Student: How does a binder grip a surface where oily side chains lie among charged ones, covering the former without stranding the latter away from water? The target here is thioredoxin from Pseudobdellovibrionaceae, and the binder is a nanobody.

The target sequence: MEILTIETFKEKVFDFTEHKEWVFKGQKPAIIDFYADWCGPCHQLNPILQDTEEIFKDRVNFYKVNTEESPELSALFEVQSIPALLFIPLGEEPAMSAGVIPRDKLEQAIKEIFKLI

The starting design: QVKLEESGGGLVQAGGSLRLSCAASENLNVFYTWAWFRQAPGAEREFVAVIAGLLGGTYYADSVKGRFTISRDNAKVTVYLQMNNLKREDTAVYFCAVRRGMRAKLDESEYQYWGQGTQVTVSS

In silico complex, binder last:
């Protein structure tokens, strides 16, 4: 699962220097996990994300943002607590989910938000 | 449930200025977008101005460009509409609206939360 920097975020997700509002650059739906190494609940979420990535890897891009290394990215979305998941569908509005989510609920959310089988 | 309350309307002479305010019942984050709409007597409600949730990009109806400015406070509790060089055709009830979403939308059907409106009357 790729860890985004400010530069790879601008390249793959959204170049906030070129636009005055949200414009997604990706060709597939994406999920971004906002985390920190000190965050116990983030470690609980990580295996759930890894299993879910294996199921959806051909249809969904999975990314991580280290909030201590890239505080500008967590500030952009006003992330106030971690873990937080940003769901980025194609052609629709992103949504944010906070906290640890059970595996079955995450799979259901991906199918519903991204309109997948 | 987001509640919205407009204020700052009134009677003003043509060429004058007013500042409308819209207060939300709770802090809204970058996942919400704010807009102003207006409705003249006997007319359909029309788009005036919008400020996008993420990065605060603004858009205006052509009839108000250069005269009206939408802005948002740092706490994202209040949005403003500064109206300068007012004209008789600006006479309307002005509505504050909020949508769930980061992007500006001009169609009123995209907005889920609405204020009660505030009257602006421009006399000649």
């Amino acid at each position: 699962m790729e860890i985004l920097t400010i530069e790879t975020f601008k390249e793959k997700v959204f170049d906030f220097t070129e636009h005055k509002e949200w414009v997604f650059k990706g060709q597939k739906p994406a999920i971004i996990d906002f985390y920190a190494d000190w965050c116990g609940p983030c470690h609980q979420l990580n295996p759930i994300l890894q299993d879910t990535e294996e199921i959806f890897k051909d249809r969904v891009n999975f990314y991580k943002v280290n909030t201590e290394e890239s505080p500008e990215l967590s500030a952009l979305f006003e992330v106030q607590s971690i873990p937080a998941l940003l769901f980025i569908p194609l052609g629709e509005e992103p949504a944010m989910s906070a906290g640890v989510i059970p595996r079955d609920k995450l799979e259901q959310a991906i199918k519903e938000i991204f309109k997948l089988i | 449930q987001v509640k919205l309350e407009e204020s700052g309307g009134g009677l003003v002479q043509a060429g004058g200025s007013l500042r409308l305010s819209c207060a939300a019942s709770e802090n809204l984050n970058v996942f919400y977008t704010w807009a102003w709409f207006r409705q003249a007597p006997g007319a359909e409600r029309e788009f005036v101005a919008v400020i996008a949730g993420l990065l605060g990009g603004t858009y205006y109806a052509d009839s108000v460009k250069g005269r009206f400015t939408i802005s948002r406070d740092n706490a994202k509790v209040t949005v403003y509409l500064q109206m300068n060089n007012l004209k008789r055709e600006d006479t309307a009830v002005y509505f504050c609206a909020v949508r769930r979403g980061m992007r500006a939308k001009l169609d009123e059907s995209e907005y889920q939360y609405w204020g009660q409106g505030t009257q602006v009357t421009v006399s000649s």

Tutor: Every structure and outcome we discuss comes from a computer prediction, with nothing measured. Numbering runs sequentially along each chain, without an antibody scheme. The target offers hydrophobic residues, including Phe14, Trp22, Leu76, Phe77 and Pro94, alongside charged Lys20, Glu21, Glu78 and Glu93. The nanobody meets them mainly through its binding loops, CDR1, CDR2 and CDR3. Each step alters the current lead, the best design so far.

Student: Is the G57R variant worse at binding the target than the starting design?

Tutor: Yes, it is predicted to be far worse. Gly57 in CDR2 forms a backbone-to-backbone hydrogen bond with target Lys20. With arginine, no reliable complex emerges. A long, positive side chain may be unwelcome beside that lysine.

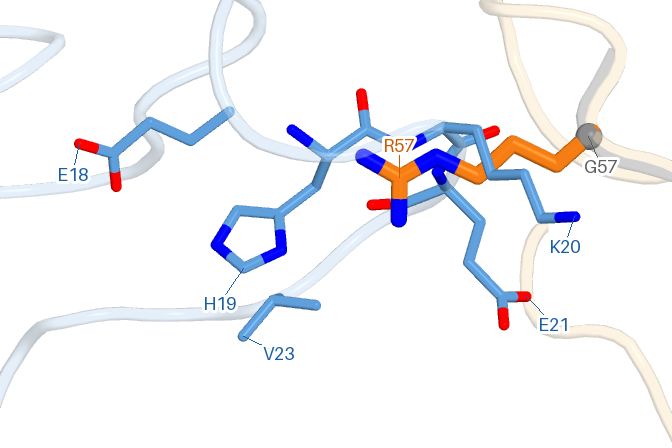
G57R overlaid on the earlier pose, with the old side chain gray, the new one orange, and target residues including Lys20 and Glu21 blue. In every panel, a dashed line is a polar contact in that particular model; the text follows the consensus of the predictions, so the two can differ.

Student: Is L54Y with Y59K harmful or helpful?

Tutor: Very harmful, by the prediction. In CDR2, Leu54 nestles against target Phe14, Trp22, Leu76 and Phe77, while Tyr59 rests on Lys20 and Glu21 and hydrogen-bonds to the latter. The variant's placement is uncertain. Tyrosine may crowd the oily patch, or lysine may repel Lys20.

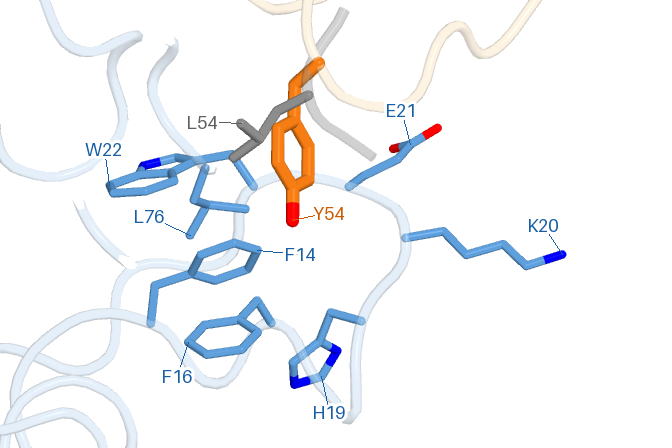
L54Y with target Phe14, Trp22 and Leu76.

Student: What is your verdict on F31R with G101A: a help, a hindrance, or neither?

Tutor: A large predicted hindrance. Phe31 in CDR1 covers target Leu86, Pro94 and Met96, whereas Gly101 in CDR3 only grazes Glu93. The new contacts cannot be trusted. Putting a charge on a nonpolar surface is the likelier culprit, though the swaps are not separated.

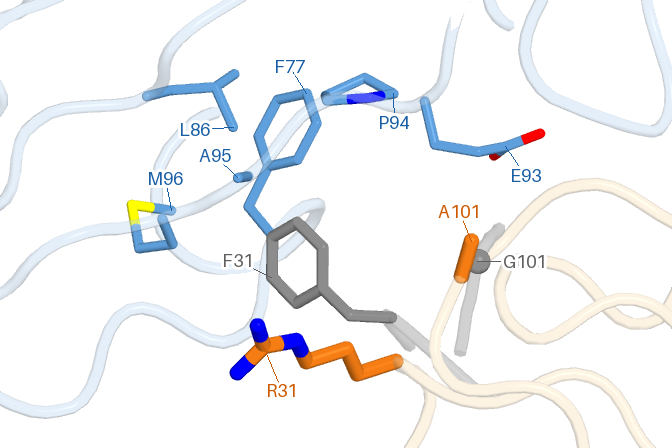
F31R and G101A overlaid on the earlier pose, with target Leu86, Glu93, Pro94 and Met96.

Student: Could V30N with L55Q give the binder a tighter hold?

Tutor: No, a much looser hold is expected. Val30 in CDR1 touches target Phe77 and Glu78, its backbone hydrogen-bonding to Glu78. Leu55 in CDR2 lies against Phe14, Phe16, Lys20 and Leu76. The variant finds no convincing fit, perhaps because polar amides are costly to bury against hydrocarbon.

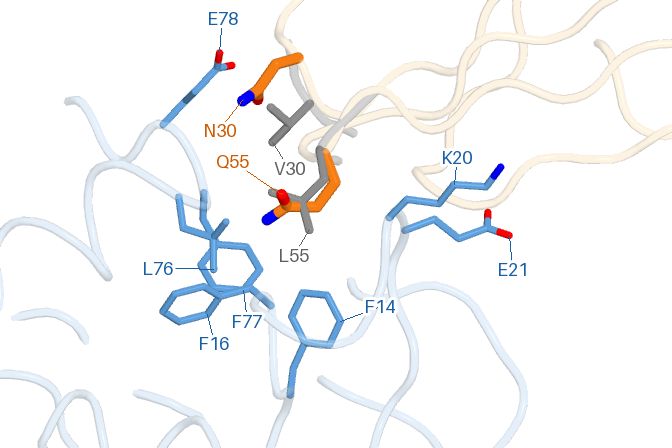
V30N and L55Q overlaid on the earlier pose, with target Phe14, Phe16, Phe77 and Glu78.

Student: Is it true that G56D with Y59F would leave binding unaffected?

Tutor: No, predicted binding drops. In CDR2, Gly56 brushes target Lys20 and Tyr59 hydrogen-bonds to Glu21, but neither replacement keeps a steady contact. Binder Gly57 and Thr58 lose their backbone bonds to Lys20, and Leu54 leaves target Phe77, although binder Arg103 gains a salt bridge to Glu21. Either the missing hydroxyl or the added aspartate could unsettle the loop.

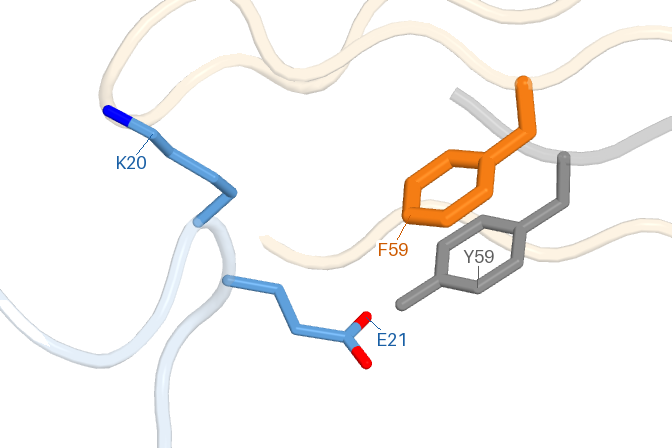
Y59F with target Lys20 and Glu21.

Student: Is the variant with G57E and Y59I worse at binding than the current lead?

Tutor: Yes, far worse, as computed. Gly57 and Tyr59 tie CDR2 to target Lys20 and Glu21, and the variant has no dependable placement. Isoleucine cannot supply tyrosine's side-chain hydrogen bond, and the glutamate may be too long or repel Glu21.

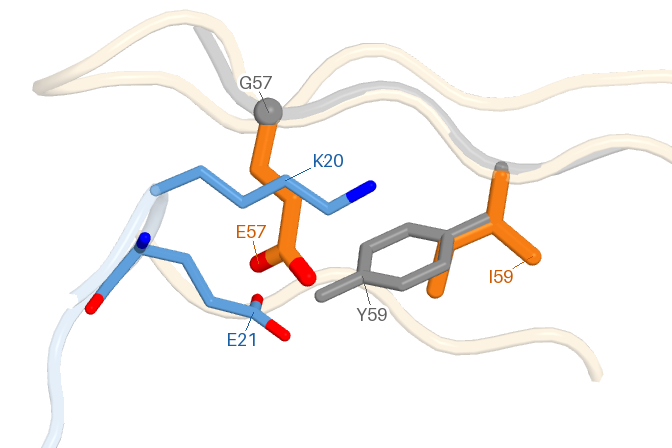
G57E and Y59I overlaid on the earlier pose, with target Lys20 and Glu21.

Student: Is V30L harmful or helpful?

Tutor: Severely harmful, according to the prediction. Valine fits against target Phe77 and Glu78, but leucine leaves the whole arrangement in doubt. Both are hydrophobic, so I infer that valine's compact shape matters here.

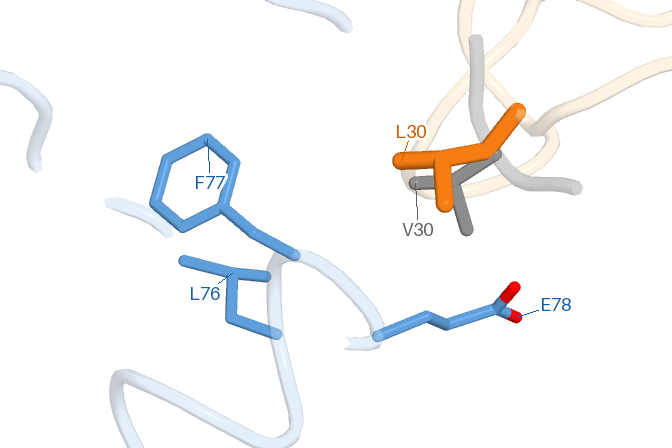
V30L with target Leu76, Phe77 and Glu78.

Student: Would you call A104S a help, a hindrance, or neither?

Tutor: A help to predicted binding. Ala104 in CDR3 hydrogen-bonds to target Glu21 through its backbone. Serine keeps that bond and adds one from its hydroxyl, a small donor well suited to a carboxylate. This variant becomes the current lead.

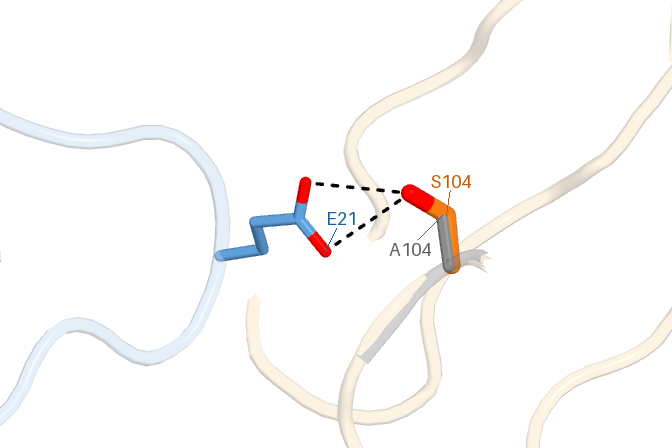
A104S with target Glu21.

Student: Could L55R with G101A tighten the hold?

Tutor: No, the modelled hold is far looser. Leu55 sits among target Phe14, Phe16 and Leu76, beside Lys20, while Gly101 skims Glu93. No clear complex results. Arginine plausibly suits neither the oily neighbours nor the lysine, but G101A is never tested alone and may contribute.

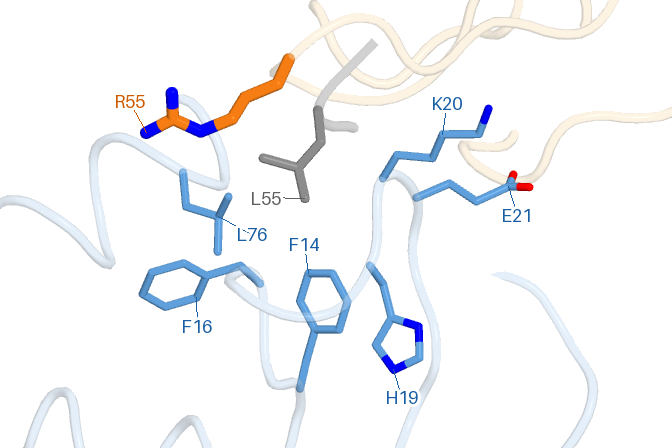
L55R overlaid on the earlier pose, with target Phe14, Phe16, Lys20 and Leu76.

Student: Would F31T leave binding unaffected?

Tutor: No, binding is expected to fall sharply. The Phe31 ring spans target Leu86, Pro94 and Met96, and with threonine the docking becomes unreliable. This lone swap suggests that the patch needs a broad, nonpolar partner.

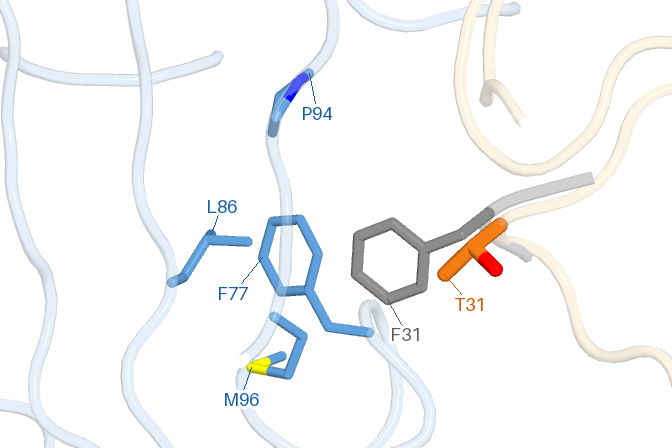
F31T overlaid on the earlier pose, with target Phe77, Leu86, Pro94 and Met96.

Student: Does M102Y bind worse than the current lead?

Tutor: Yes, much worse in the prediction. Met102 in CDR3 tucks against target Trp22, Phe77 and Pro94, with a backbone hydrogen bond to Glu93. Tyrosine yields no trustworthy arrangement. Flexible methionine may follow a contour that a rigid ring cannot.

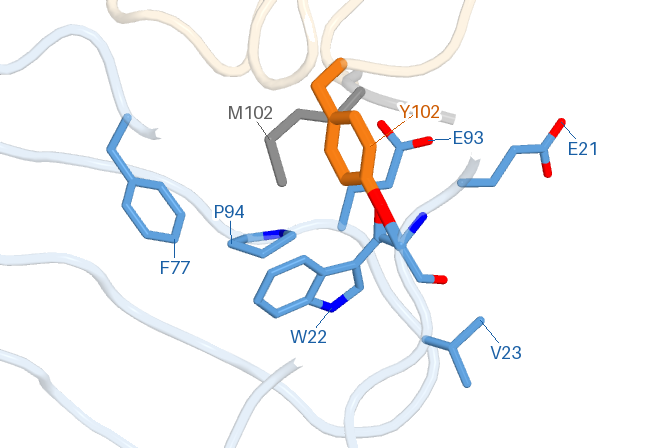
M102Y with target Trp22, Phe77, Glu93 and Pro94.

Student: Is R103I harmful or helpful?

Tutor: Very harmful to computed binding. Arg103 in CDR3 lies along target Trp22 and Glu93, where a long, positive side chain can suit both an aromatic ring and an acid. Isoleucine lacks that reach and charge, which may be why the variant cannot be placed with confidence.

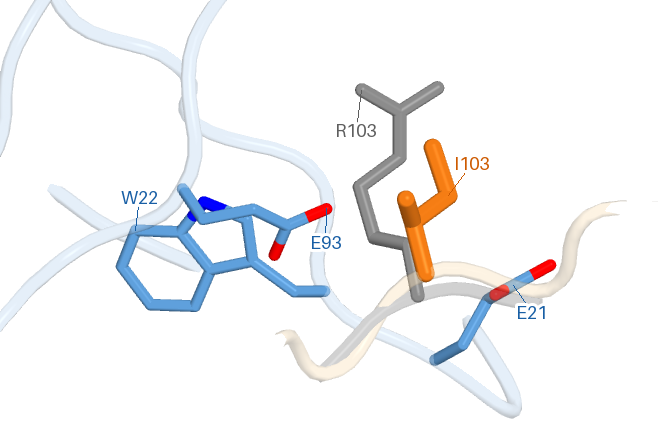
R103I overlaid on the earlier pose, with target Glu21, Trp22 and Glu93.

Student: And your verdict on G101P with R103K: help, hindrance, or neither?

Tutor: A major hindrance is predicted. Gly101 hardly meets target Glu93, while Arg103 leans on it and on Trp22. Their replacements' contacts are unresolved. Keeping the positive charge is not enough in this pair: proline may distort CDR3, or lysine may poorly mimic arginine's flat tip.

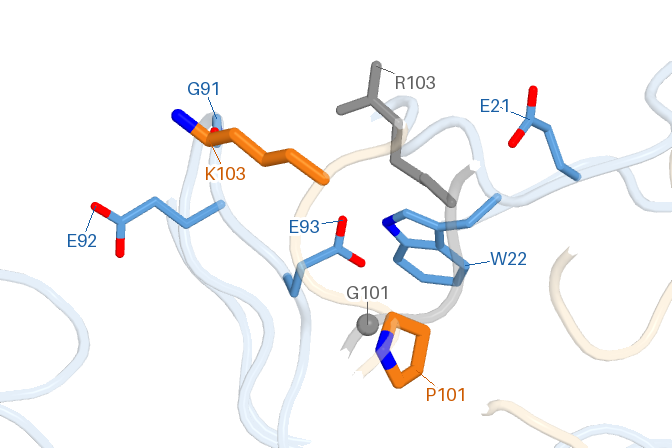
G101P and R103K overlaid on the earlier pose, with target Trp22 and Glu93.

Student: Could S104W give a tighter hold?

Tutor: No, a far looser one is predicted. Tryptophan touches target Glu21 and still hydrogen-bonds to it, but serine's backbone bond is gone. In CDR2, Leu54 parts from target Phe77, and Thr58 and Tyr59 lose contacts with Lys20. The bulky ring seems to disturb the interface well beyond its own position.

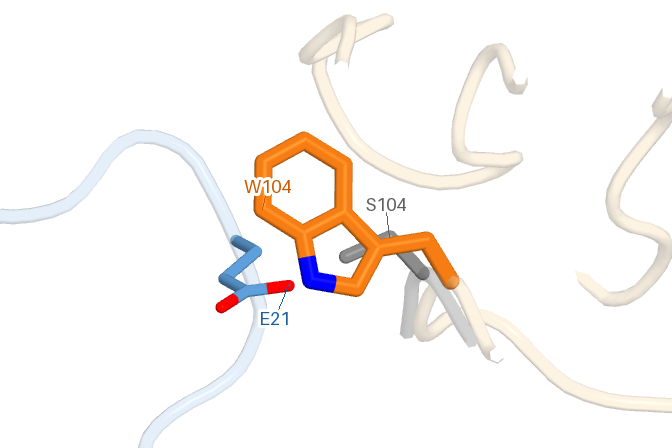
S104W with target Glu21.

Student: Is it true that A52Y with M102F would leave binding unchanged?

Tutor: No, modelled binding drops steeply. Ala52 in CDR2 sits against target Glu21, and Met102 against Trp22, Phe77 and Pro94. With both enlarged, no credible fit appears. Crowding by either ring is a reasonable guess.

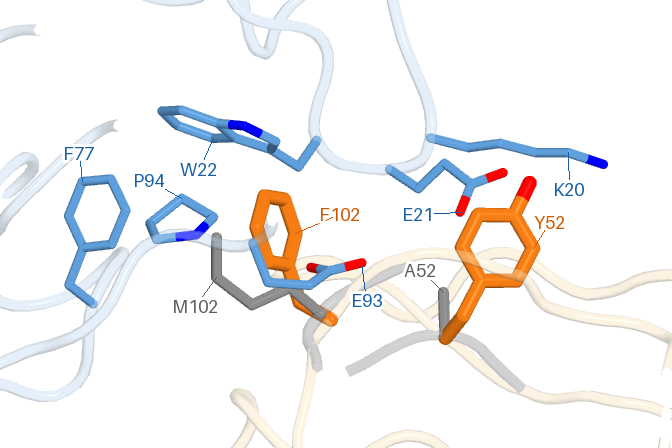
A52Y and M102F overlaid on the earlier pose, with target Glu21, Trp22, Phe77 and Pro94.

Student: Is V30D with G57Q worse than the current lead?

Tutor: Yes, predicted binding is far worse. Val30 contacts target Phe77 and Glu78, and Gly57 bonds to the Lys20 backbone, but where the variant sits is unclear. Aspartate may repel Glu78, and glutamine may be too long for position 57.

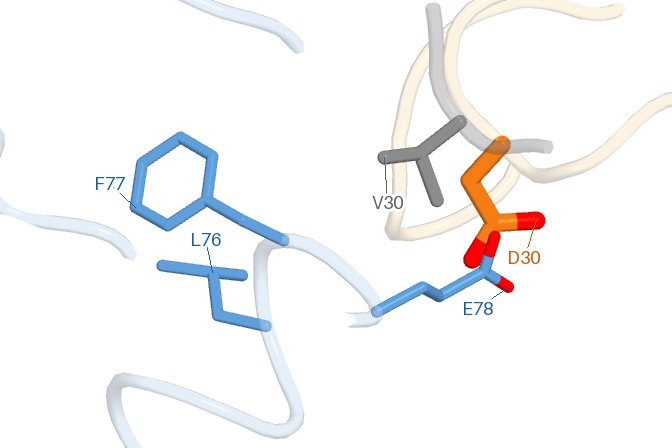
V30D overlaid on the earlier pose, with target Leu76, Phe77 and Glu78.

Student: Is L54I with G57A harmful or helpful?

Tutor: Helpful, the prediction says. In CDR2, Ile54 keeps leucine's contacts with target Trp22, Leu76 and Phe77 but gives up Phe14. Ala57 rests against Lys20 in place of glycine's backbone bond. Binder Thr58 and Tyr59 also lose contacts with Lys20, and Arg103 its packing against Trp22. The new methyl may suit the lysine's hydrocarbon stem, but the contacts do not really explain the gain, and neither swap can claim it alone. Both are carried forward.

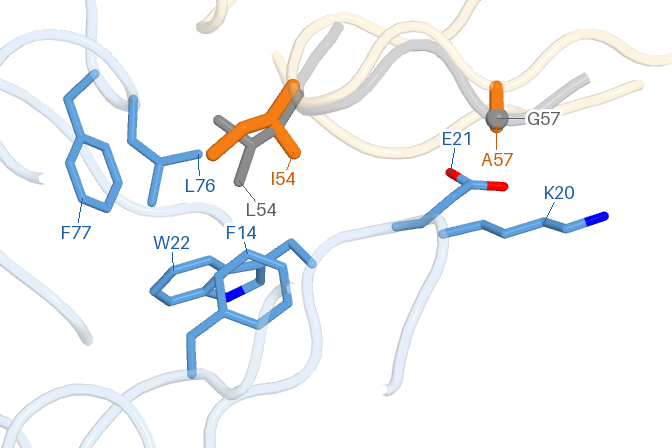
L54I and G57A with target Lys20, Trp22, Leu76 and Phe77.

Student: Which design comes out best overall?

Tutor: The one carrying L54I, G57A and A104S. It is predicted to bind far better than the start, and its interface is modelled with confidence.

Its sequence: QVKLEESGGGLVQAGGSLRLSCAASENLNVFYTWAWFRQAPGAEREFVAVIAGILGATYYADSVKGRFTISRDNAKVTVYLQMNNLKREDTAVYFCAVRRGMRSKLDESEYQYWGQGTQVTVSS

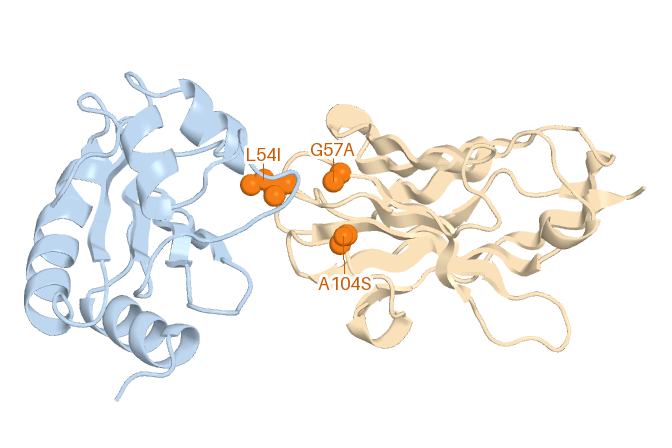
The whole final complex, target pale blue and binder pale orange, with the side chains changed by L54I, G57A and A104S as orange spheres.

Student: So what does this target want from a binder?

Tutor: The predictions favor closely fitted hydrophobic side chains: compact Val30 against target Phe77, broad Phe31 over Leu86, Pro94 and Met96, aliphatic Ile54 and Leu55 around Leu76 and its aromatic neighbours, and flexible Met102 against Trp22 and Pro94.

Around these, they favor partners for the target's acids. Binder Tyr59 and Ser104 hydrogen-bond to Glu21, and framework Asn74 to Glu78. Binder Arg99 forms a salt bridge with Glu93, while Arg103 lies against that acid and bonds to the backbone of target Trp22.

They also favor keeping binder positions 52, 57 and 104 small, though the evidence at 52 comes only from a paired swap. They argue against polar or charged groups on the oily contacts, rings at 54 or 102, and even a modest enlargement at 30. The clearest predicted gain from a single swap comes from adding a small hydrogen-bond donor where the backbone already meets Glu21.